A tyrosine on one helix sits at the heart of this binding site, where the starting nanobody surrounds it with framework and loop residues. The target is the ENTH domain of the putative clathrin assembly protein At1g03050, from Arabidopsis thaliana.

Target sequence: GRSASLSELDVAIVKATRHEEFPAEEKYIREILSLTSYSRSYINACVSTLSRRLNKTKCWTVALKTLILIQRLLGEGDQAYEQEIFFATRRGTRLLNMSDFRDVSRSNSWDYSAFVRTYALYLDERLDFRMQARHGK

Starting nanobody (VHH): QLQLVETGGGLVKPGGSLRLSCVVSGFTVSDYLMAWVRQAPGKELEWVSDILPRFGATYYADSVKGRFTISTDNAKNTLYLQMSSLKPEDTAVYYCARLGGDGGRALDYWGQGTQVTVSS

The predicted pose of the binder on its target:
């Protein structure tokens, strides 16, 4: 039978992307990978939750950790993640399109908002190259 | 004054190993995403590897995964690329670079590059 629920997935995502300036605990990353390994619908749910988290957060640490989680899913997760994240960015939820992200909590010379926007752009550019290469034409 | 200086390139036979170093001044290497990119003659730039040490994140291109290892030494403010099982296809100028925040290009500061040549 089924051993996981969508609420367990959402909780793990929140715990992997908490407002803290240190890495997510590996156990939450592994839990997300495990939960989404059995069904395309869990991958879809995961990508949807990630998109909501990125769209709503105003905290650069939450945004960055969510992007790092996306990088882990693309590298270690089911191959379907690439297609789902690619399409979520371009067609639906704008996932990696963080061009309007702003964290107004800091005003020093190191712009965390710009860093988040640039990292998201970087991940999308790498994904696009990988999708084109795999597609072959 | 931000500076990135690559060293460690050279001529090596196929199957050999090299370790590239990038000594950084003007910022703390562990606070930023740092990358190795390479450009073979007549080819476009290729993203080889990157690391964001503060958050435990690494990335490797498929062509180098399993053969190259990116790391940092915070005490020396230095980025490394350990290259093993080198192939002629790895021949390129290797640059270290920092992910920037200006929004125009992903990487805003680059070193001068170091040549790696893999040849019999």
């Amino acid at each position: 039978g089924r051993s996981a629920s969508l609420s367990e997935l959402d909780v793990a995502i929140v715990k992997a992307t908490r407002h803290e300036e240190f890495p997510a605990e590996e156990k939450y990353i592994r839990e997300i990978l495990s939960l989404t390994s059995y069904s395309r619908s869990y991958i879809n749910a995961c990508v949807s939750t990630l998109s909501r988290r990125l769209n709503k957060t105003k905290c650069w640490t939450v945004a960055l950790k969510t992007l790092i989680l996306i990088q882990r899913l693309l590298g270690e997760g089911d191959q379907a993640y690439e297609q789902e994240i690619f399409f979520a960015t371009r067609r639906g939820t704008r996932l990696l399109n963080m061009s309007d992200f702003r964290d107004v909590s800091r005003s020093n010379s190191w712009d965390y908002s710009a860093f988040v926007r640039t990292y998201a752009l970087y991940l999308d550019e790498r994904l696009d190259f990988r999708m084109q290469a795999r597609h072959g034409k | 004054q931000l500076q990135l200086v690559e060293t460690g390139g050279g001529l090596v036979k196929p199957g050999g190993s090299l370790r590239l170093s990038c000594v950084v001044s003007g910022f703390t290497v562990s606070d930023y995403l740092m990358a190795w990119v390479r450009q073979a003659p007549g080819k476009e730039l290729e993203w080889v590897s990157d690391i964001l040490p503060r958050f435990g994140a690494t990335y490797y291109a498929d062509s180098v995964k399993g053969r190259f290892t990116i790391s940092t030494d915070n005490a020396k403010n230095t980025l490394y690329l350990q290259m093993s099982s080198l192939k002629p296809e790895d021949t390129a100028v290797y640059y270290c670079a920092r992910l920037g925040g200006d929004g125009g290009r992903a990487l805003d500061y680059w070193g001068q590059g170091t040549q790696v040549t893999v040849s019999s």

Nothing here is measured in a lab; the structures and binding effects are all computed predictions. Numbering runs sequentially along each chain, without an antibody scheme.

That tyrosine is target Y122, and the binder meets it with L33, W47, D50, L99 and A106. Of the binder's three recognition loops, CDR1 to CDR3, the second also sets F55 into a largely hydrophobic pocket. Each variant changes the baseline, meaning the best design so far, and is compared with it. Changes always refer to the binder.

## Variant 1: Across the loops

Q: Binder Y32 rests on target W110, L52 on target L64 and F115, and A106 on target Y122. Imagine a version differing only by Y32A/L52M/A106Q. How would its affinity compare?

A: Predicted affinity is lower. No reliable bound structure emerges, so contacts cannot tell us which change is responsible.

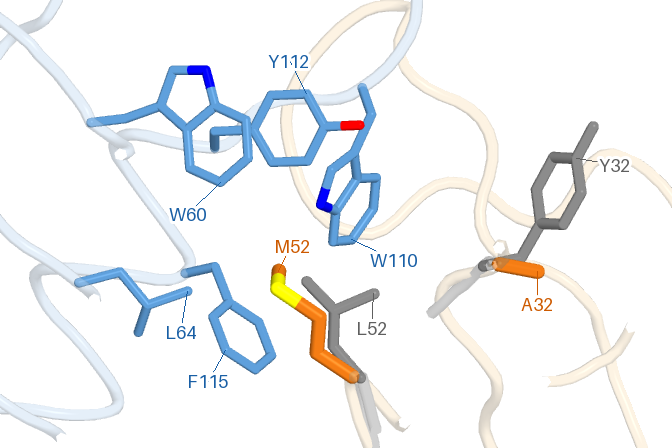
L52M and Y32A near target L64, W110 and F115, with the old binder overlaid on the new pose (old side chains gray, new orange, target blue). In every panel, a dashed line is a polar contact in that particular model; the discussion ignores those that don't recur across predictions.

## Variant 2: A stretch of CDR2

Q: Binder F55 contacts target E21, W60, L64, K65 and I68, while G56 grazes target P23 and A57 meets target I68. What would you expect from F55W/G56D/A57L?

A: Expect roughly unchanged binding. The tryptophan also reaches target F22 and P23, but binder D50 loses its salt bridge to target R126, and binder T58 its backbone hydrogen bond to target Q71. Gains and losses may cancel.

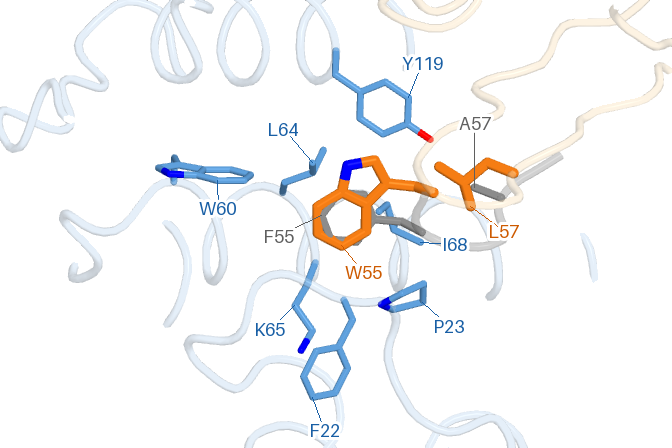
F55W and A57L beside target F22, P23, W60 and I68.

## Variant 3: Methionine and histidine

Q: Binder L52 touches target L64 and F115, and G100 makes a backbone hydrogen bond to target T118. Is L52M/G100H expected to increase affinity?

A: No, little difference is expected. Methionine adds target Y119 and histidine keeps the backbone bond, which needs no particular side chain. Losing the binder's D50 salt bridge may offset the extra packing.

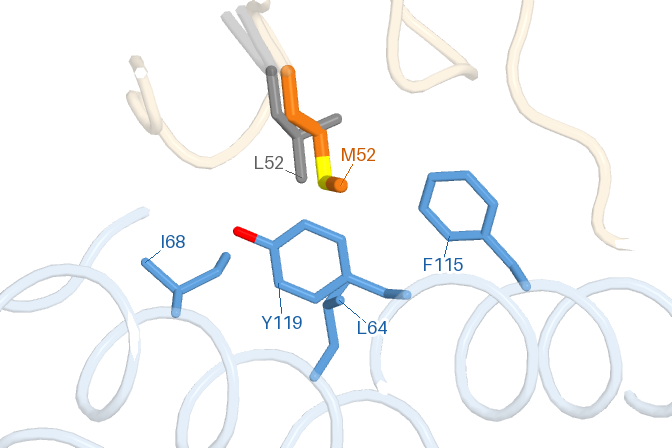
L52M among target L64, I68, F115 and Y119.

## Variant 4: Prolines in CDR3

Q: Binder G101 skims target A114, F115 and T118, and A106 sits against target Y122. Could G101P/A106P weaken the interaction?

A: Unlikely; it is predicted to strengthen it, and becomes the baseline. Binder P101 gains a backbone hydrogen bond to target T118, while P106 spreads across target L121, Y122 and E125. Broader packing or a stiffer loop could explain this, though neither proline is tested alone.

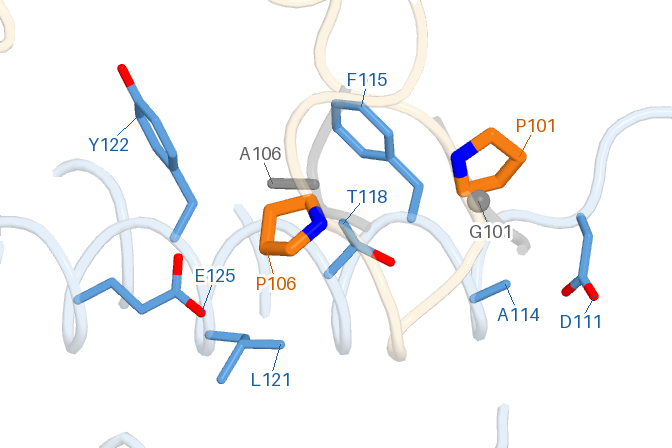
A106P and G101P along target T118, L121, Y122 and E125.

## Variant 5: The pocket and CDR3

Q: Binder F55 occupies the pocket, while G100 and P101 bond through their backbones to target T118. Imagine F55W/G100A/P101R. How would its affinity compare?

A: Predicted affinity is far higher, and all three changes carry forward. Tryptophan keeps the pocket contacts and adds target F22 and P23. Arginine lies against target F115, alanine only brushes target T118, and both backbone bonds go. The larger ring plausibly fills the pocket better, but variant 2 has it without a gain. Either its companions there mask a benefit, or the CDR3 changes matter here.

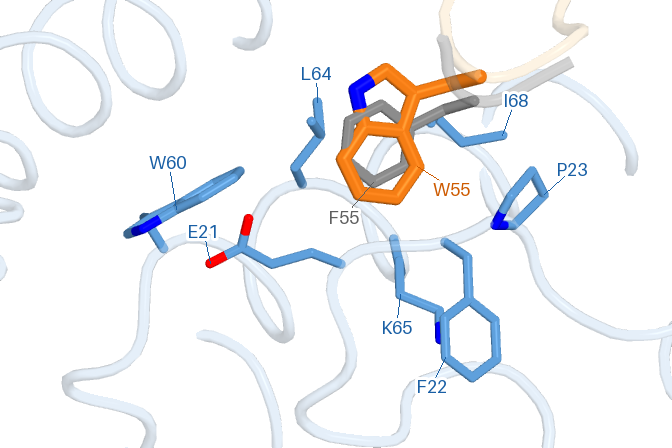
F55W among target E21, F22, P23, W60, L64, K65 and I68.

## Variant 6: Two isoleucines

Q: Binder A57 touches target I68, and P106 covers target L121, Y122 and E125. What would you expect from A57I/P106I?

A: Expect about the same binding. Binder I106 covers the same patch, suggesting proline's ring is dispensable. Binder I57 adds target Y119, but other packing slips, including binder L33 against target Y122.

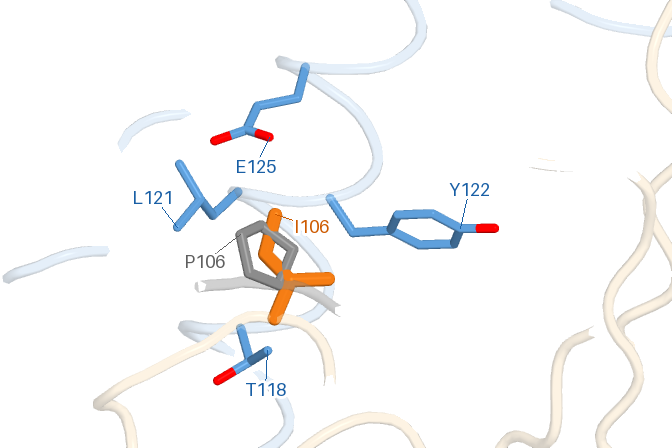
P106I beside target L121, Y122 and E125.

## Variant 7: Around the tyrosine

Q: Binder P53 has no stable contact, P106 spans target L121, Y122 and E125, and L107 meets target Y122. Could P53Q/P106L/L107F weaken the interaction?

A: Unlikely; a slight strengthening is predicted, making this the new baseline. The replacements at 106 and 107 keep the same partners, and glutamine finds none. Leucine and phenylalanine may fit more snugly around the tyrosine, but the contacts do not settle it.

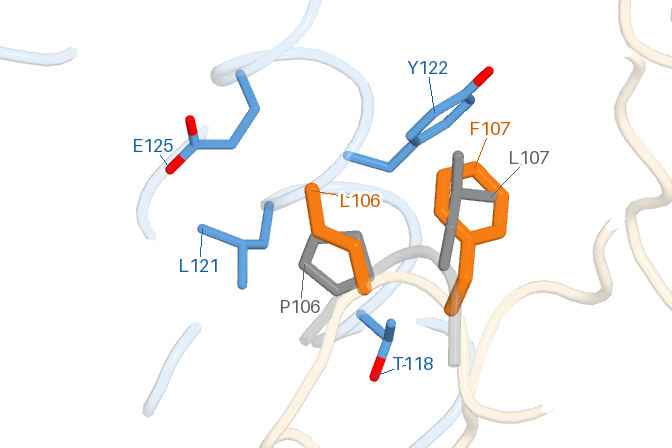
P106L and L107F against target L121, Y122 and E125.

## Variant 8: Three glycines

Q: Binder S30 has no lasting contact, A57 rests on target I68, and A100 brushes target T118. Imagine S30G/A57G/A100G. How would its affinity compare?

A: Lower affinity is predicted. Binder G57 leaves target I68 and only grazes Q71, while the other glycines contribute little contact. Binder D62 also loses a salt bridge to target R134. The missing methyl group at 57, or floppier loops, may be the cost.

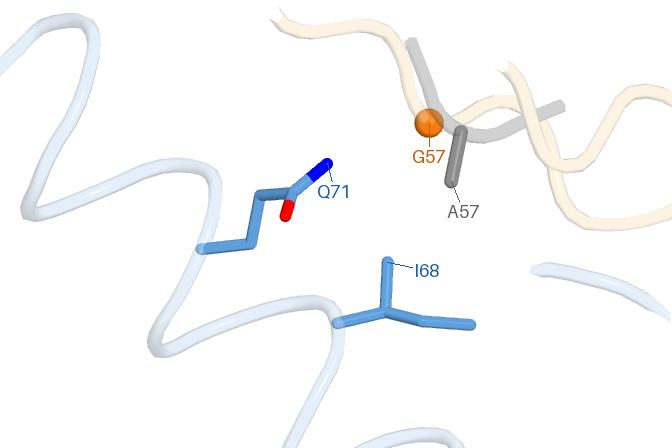
A57G near target I68 and Q71.

## Variant 9: Glycines and an arginine

Q: Binder S30 and Q53 lack steady partners, and A100 lightly touches target T118. What would you expect from S30G/Q53R/A100G?

A: Expect roughly unchanged binding. The new arginine finds no partner, though neighboring binder R54 engages target E21 and Y112. The two glycines and the lost bridge to target R134 are shared with variant 8, which points toward A57G as the problem there.

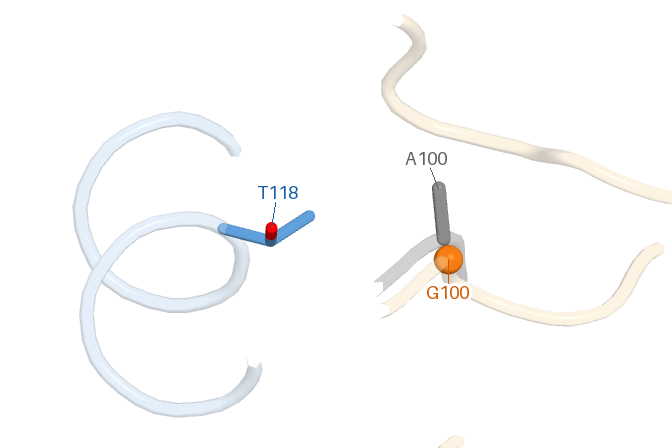
A100G beside target T118.

## Variant 10: Arginine and leucine in CDR2

Q: Binder W55 fills the pocket around target W60 and L64, with A57 nearby on target I68. Is W55R/A57L expected to increase affinity?

A: No, a large decrease is expected, and the binder cannot be placed reliably. Trading a broad aromatic ring for a flexible, charged chain probably suits this greasy pocket poorly, although A57L may contribute.

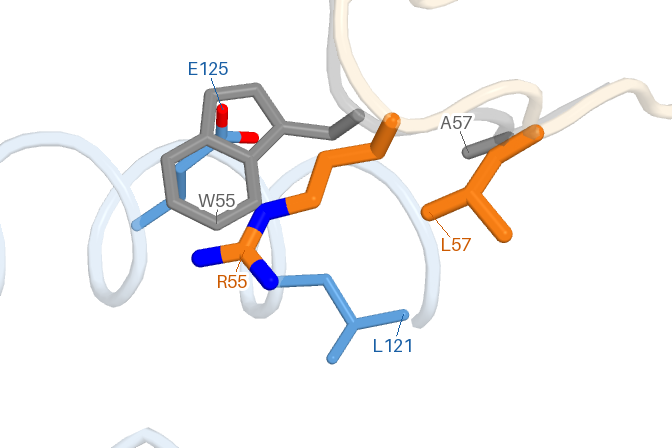
W55R and A57L, with the old binder overlaid on the new pose and target L121 and E125 drawn.

## Variant 11: At the margins

Q: Binder M34 and G104 make no consistent contact, and A100 skims target T118. Could M34I/A100G/G104K weaken the interaction?

A: Unlikely; predicted binding stays similar. Isoleucine and lysine remain unengaged, and glycine grazes target F115 and T118. These side chains seem to contribute little to the interface.

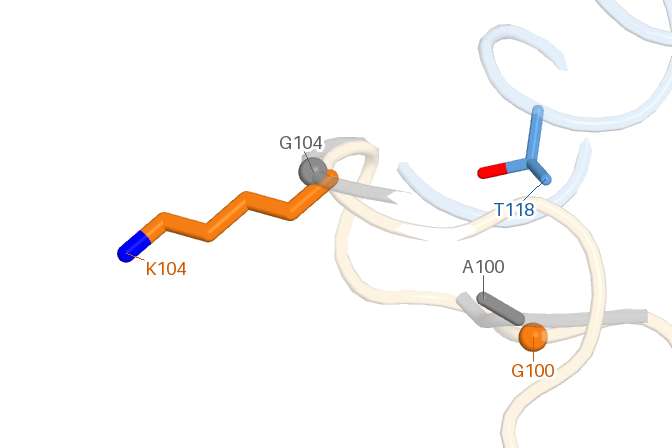
A100G and G104K near target T118.

## Variant 12: Shifting the charge

Q: Binder Q53 lacks a partner, A100 brushes target T118, and R101 leans on target F115. Imagine Q53E/A100S/R101G. How would its affinity compare?

A: Comparable affinity is predicted. Glutamate stays unengaged, serine still brushes target T118, and glycine lightly touches the surface around target F115. The arginine appears dispensable, which indirectly favors the tryptophan as the explanation for variant 5.

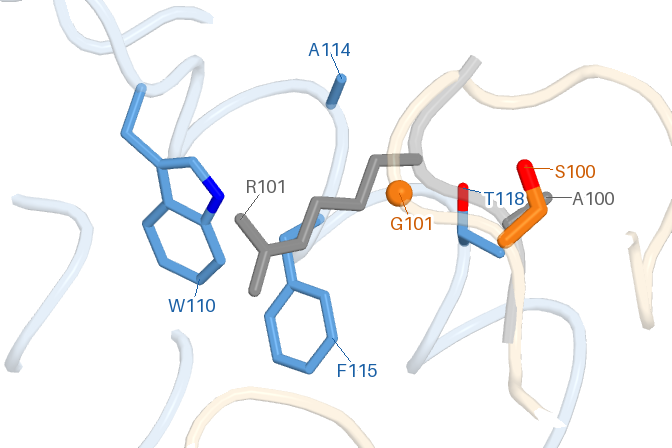
R101G and A100S near target A114, F115 and T118.

## Variant 13: Glycines and a leucine

Q: Binder S30 has no steady partner, A57 sits on target I68, and A100 grazes target T118. What would you expect from S30G/A57L/A100G?

A: Expect much weaker binding. Leucine reaches target I68, Q71 and Y119, but binder T58 loses its bond to target Q71, and framework W47 leaves target R126 and F129. The glycines are tolerated in variant 9, so leucine may be nudging the binder out of position. Bulk at 57 brings no net penalty in variants 2 and 6, however, so any cost seems to depend on its surroundings.

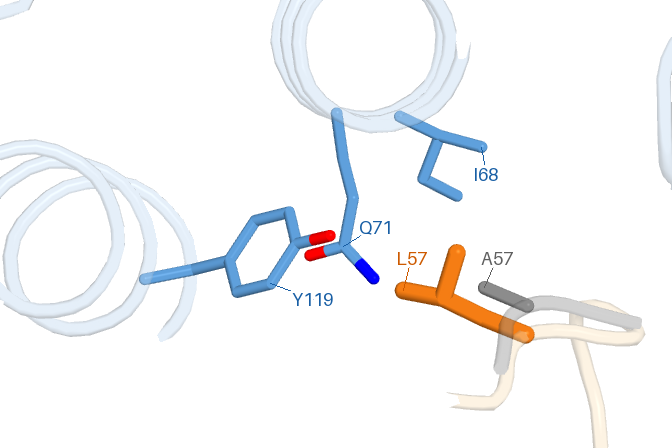
A57L against target I68, Q71 and Y119.

## Variant 14: Reshaping the center

Q: Binder L33 contacts target Y119 and Y122, while L52 and R101 both touch target F115. Is L33W/L52V/R101L expected to increase affinity?

A: No, a steep drop is expected. There is no dependable bound structure to inspect. Tryptophan may crowd the two tyrosines and valine may fall short of its partner, but the effects cannot be separated.

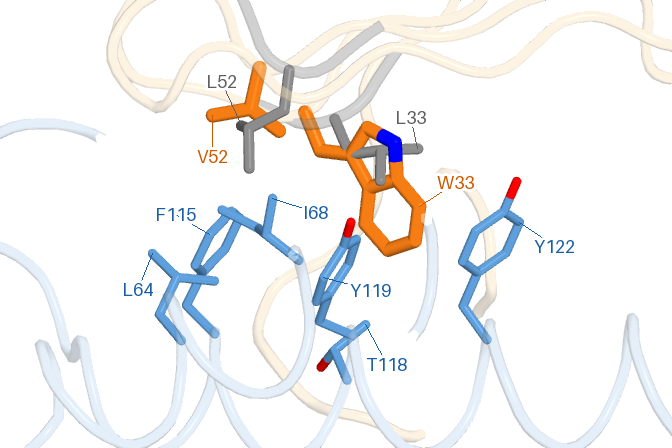
L33W and L52V near target F115, Y119 and Y122, with the old binder overlaid on the new pose.

## Variant 15: A ring in CDR1

Q: Binder L33 lies against target Y119 and Y122, A35 grazes target Y122, and A100 grazes target T118. Could L33F/A35S/A100N weaken the interaction?

A: Yes, it is predicted to weaken it greatly. Phenylalanine adds target F115, and asparagine makes a backbone bond to target T118. Yet binder T58, W47 and D62 lose contacts with target Q71, F129 and R130, respectively. Together with variant 14, this suggests a ring at 33 is too bulky for the binder to seat well.

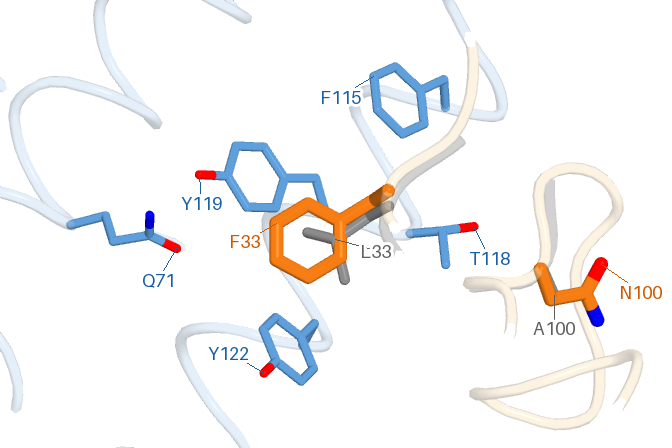
L33F and A100N among target F115, T118, Y119 and Y122.

## Variant 16: Leucines for aromatics

Q: Binder W55 spans the pocket from target F22 to I68, and Y59 rests on target R126. Imagine W55L/Y59L. How would its affinity compare?

A: Predicted affinity is far lower, with no trustworthy pose. Leucine is hydrophobic but lacks a wide, flat face, so it may underfill the pocket. Losing the tyrosine against the target's arginine could also matter.

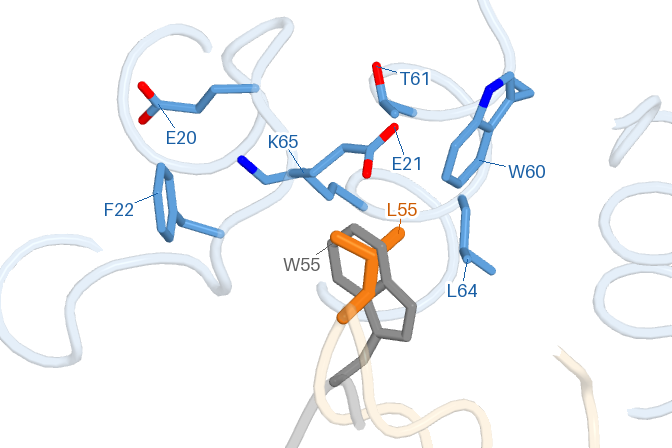
W55L near target E21, F22, W60, L64 and K65.

## Variant 17: A hydroxyl in CDR2

Q: Binder V29 and S30 have no stable contacts, and A57 touches target I68. What would you expect from V29I/S30G/A57S?

A: Expect little difference in binding. Serine and binder D50 both hydrogen-bond to target Q71, while binder T58 stops doing so. A small polar side chain apparently makes a fair trade for alanine's packing.

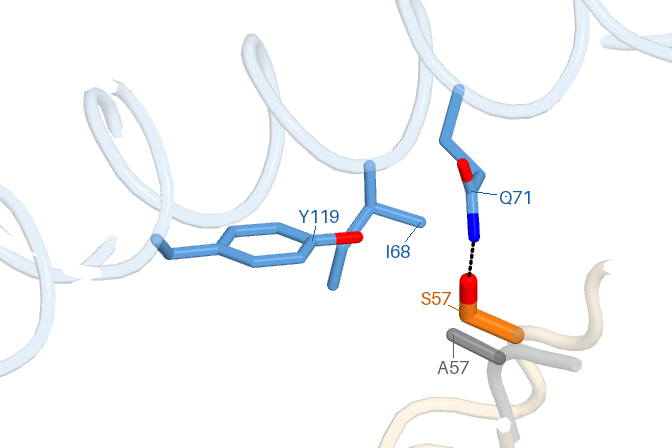
A57S beside target I68, Q71 and Y119.

## Variant 18: A ring in CDR3

Q: Binder A100 skims target T118, and R101 lies on target F115. Is A100S/R101F expected to increase affinity?

A: No, a decrease is expected. Phenylalanine contacts target W110 and F115, and serine gains a backbone bond to target T118. But binder G103 loses its own bond to that threonine, and binder L106 leaves target L121. Since A100S is tolerated in variant 12, the ring may be drawing CDR3 away from a better arrangement.

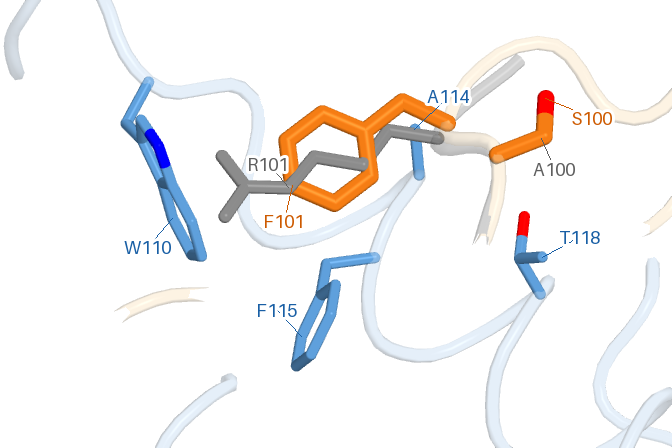
R101F and A100S near target W110, F115 and T118.

## What this target wants

The best design overall is variant 7, predicted to bind far better than the start, with a confidently modelled interface. It accumulates P53Q/F55W/G100A/G101R/A106L/L107F.

Final sequence: QLQLVETGGGLVKPGGSLRLSCVVSGFTVSDYLMAWVRQAPGKELEWVSDILQRWGATYYADSVKGRFTISTDNAKNTLYLQMSSLKPEDTAVYYCARLARDGGRLFDYWGQGTQVTVSS

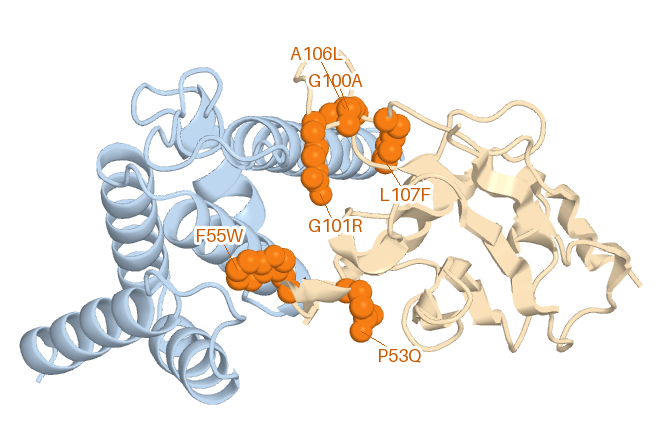
The final complex, with the target pale blue, the binder pale orange and side chains that differ from the start as orange spheres.

The predictions favor a broad aromatic at binder position 55, with tryptophan reaching from the target's E21–P23 loop to its W60, L64, K65 and I68. They also favor enclosing target Y122 with the binder's hydrophobic L33, W47, L99, L106 and F107, plus a hydrogen bond from D50. Polar links complete the interface: binder D50 pairs with target R126, binder D62 with target R130 and R134, and the binder's T58 backbone with target Q71.

Alanine or serine looks safest at binder position 57, while 30, 53 and 100 tolerate some variety. Although these lessons come from combined changes, the predictions argue against arginine or leucine at 55, aromatic rings at 33, phenylalanine at 101, and glycine or leucine at 57 in the final design. Extra bulk seems to pay only where it fits without unseating the rest of the binder.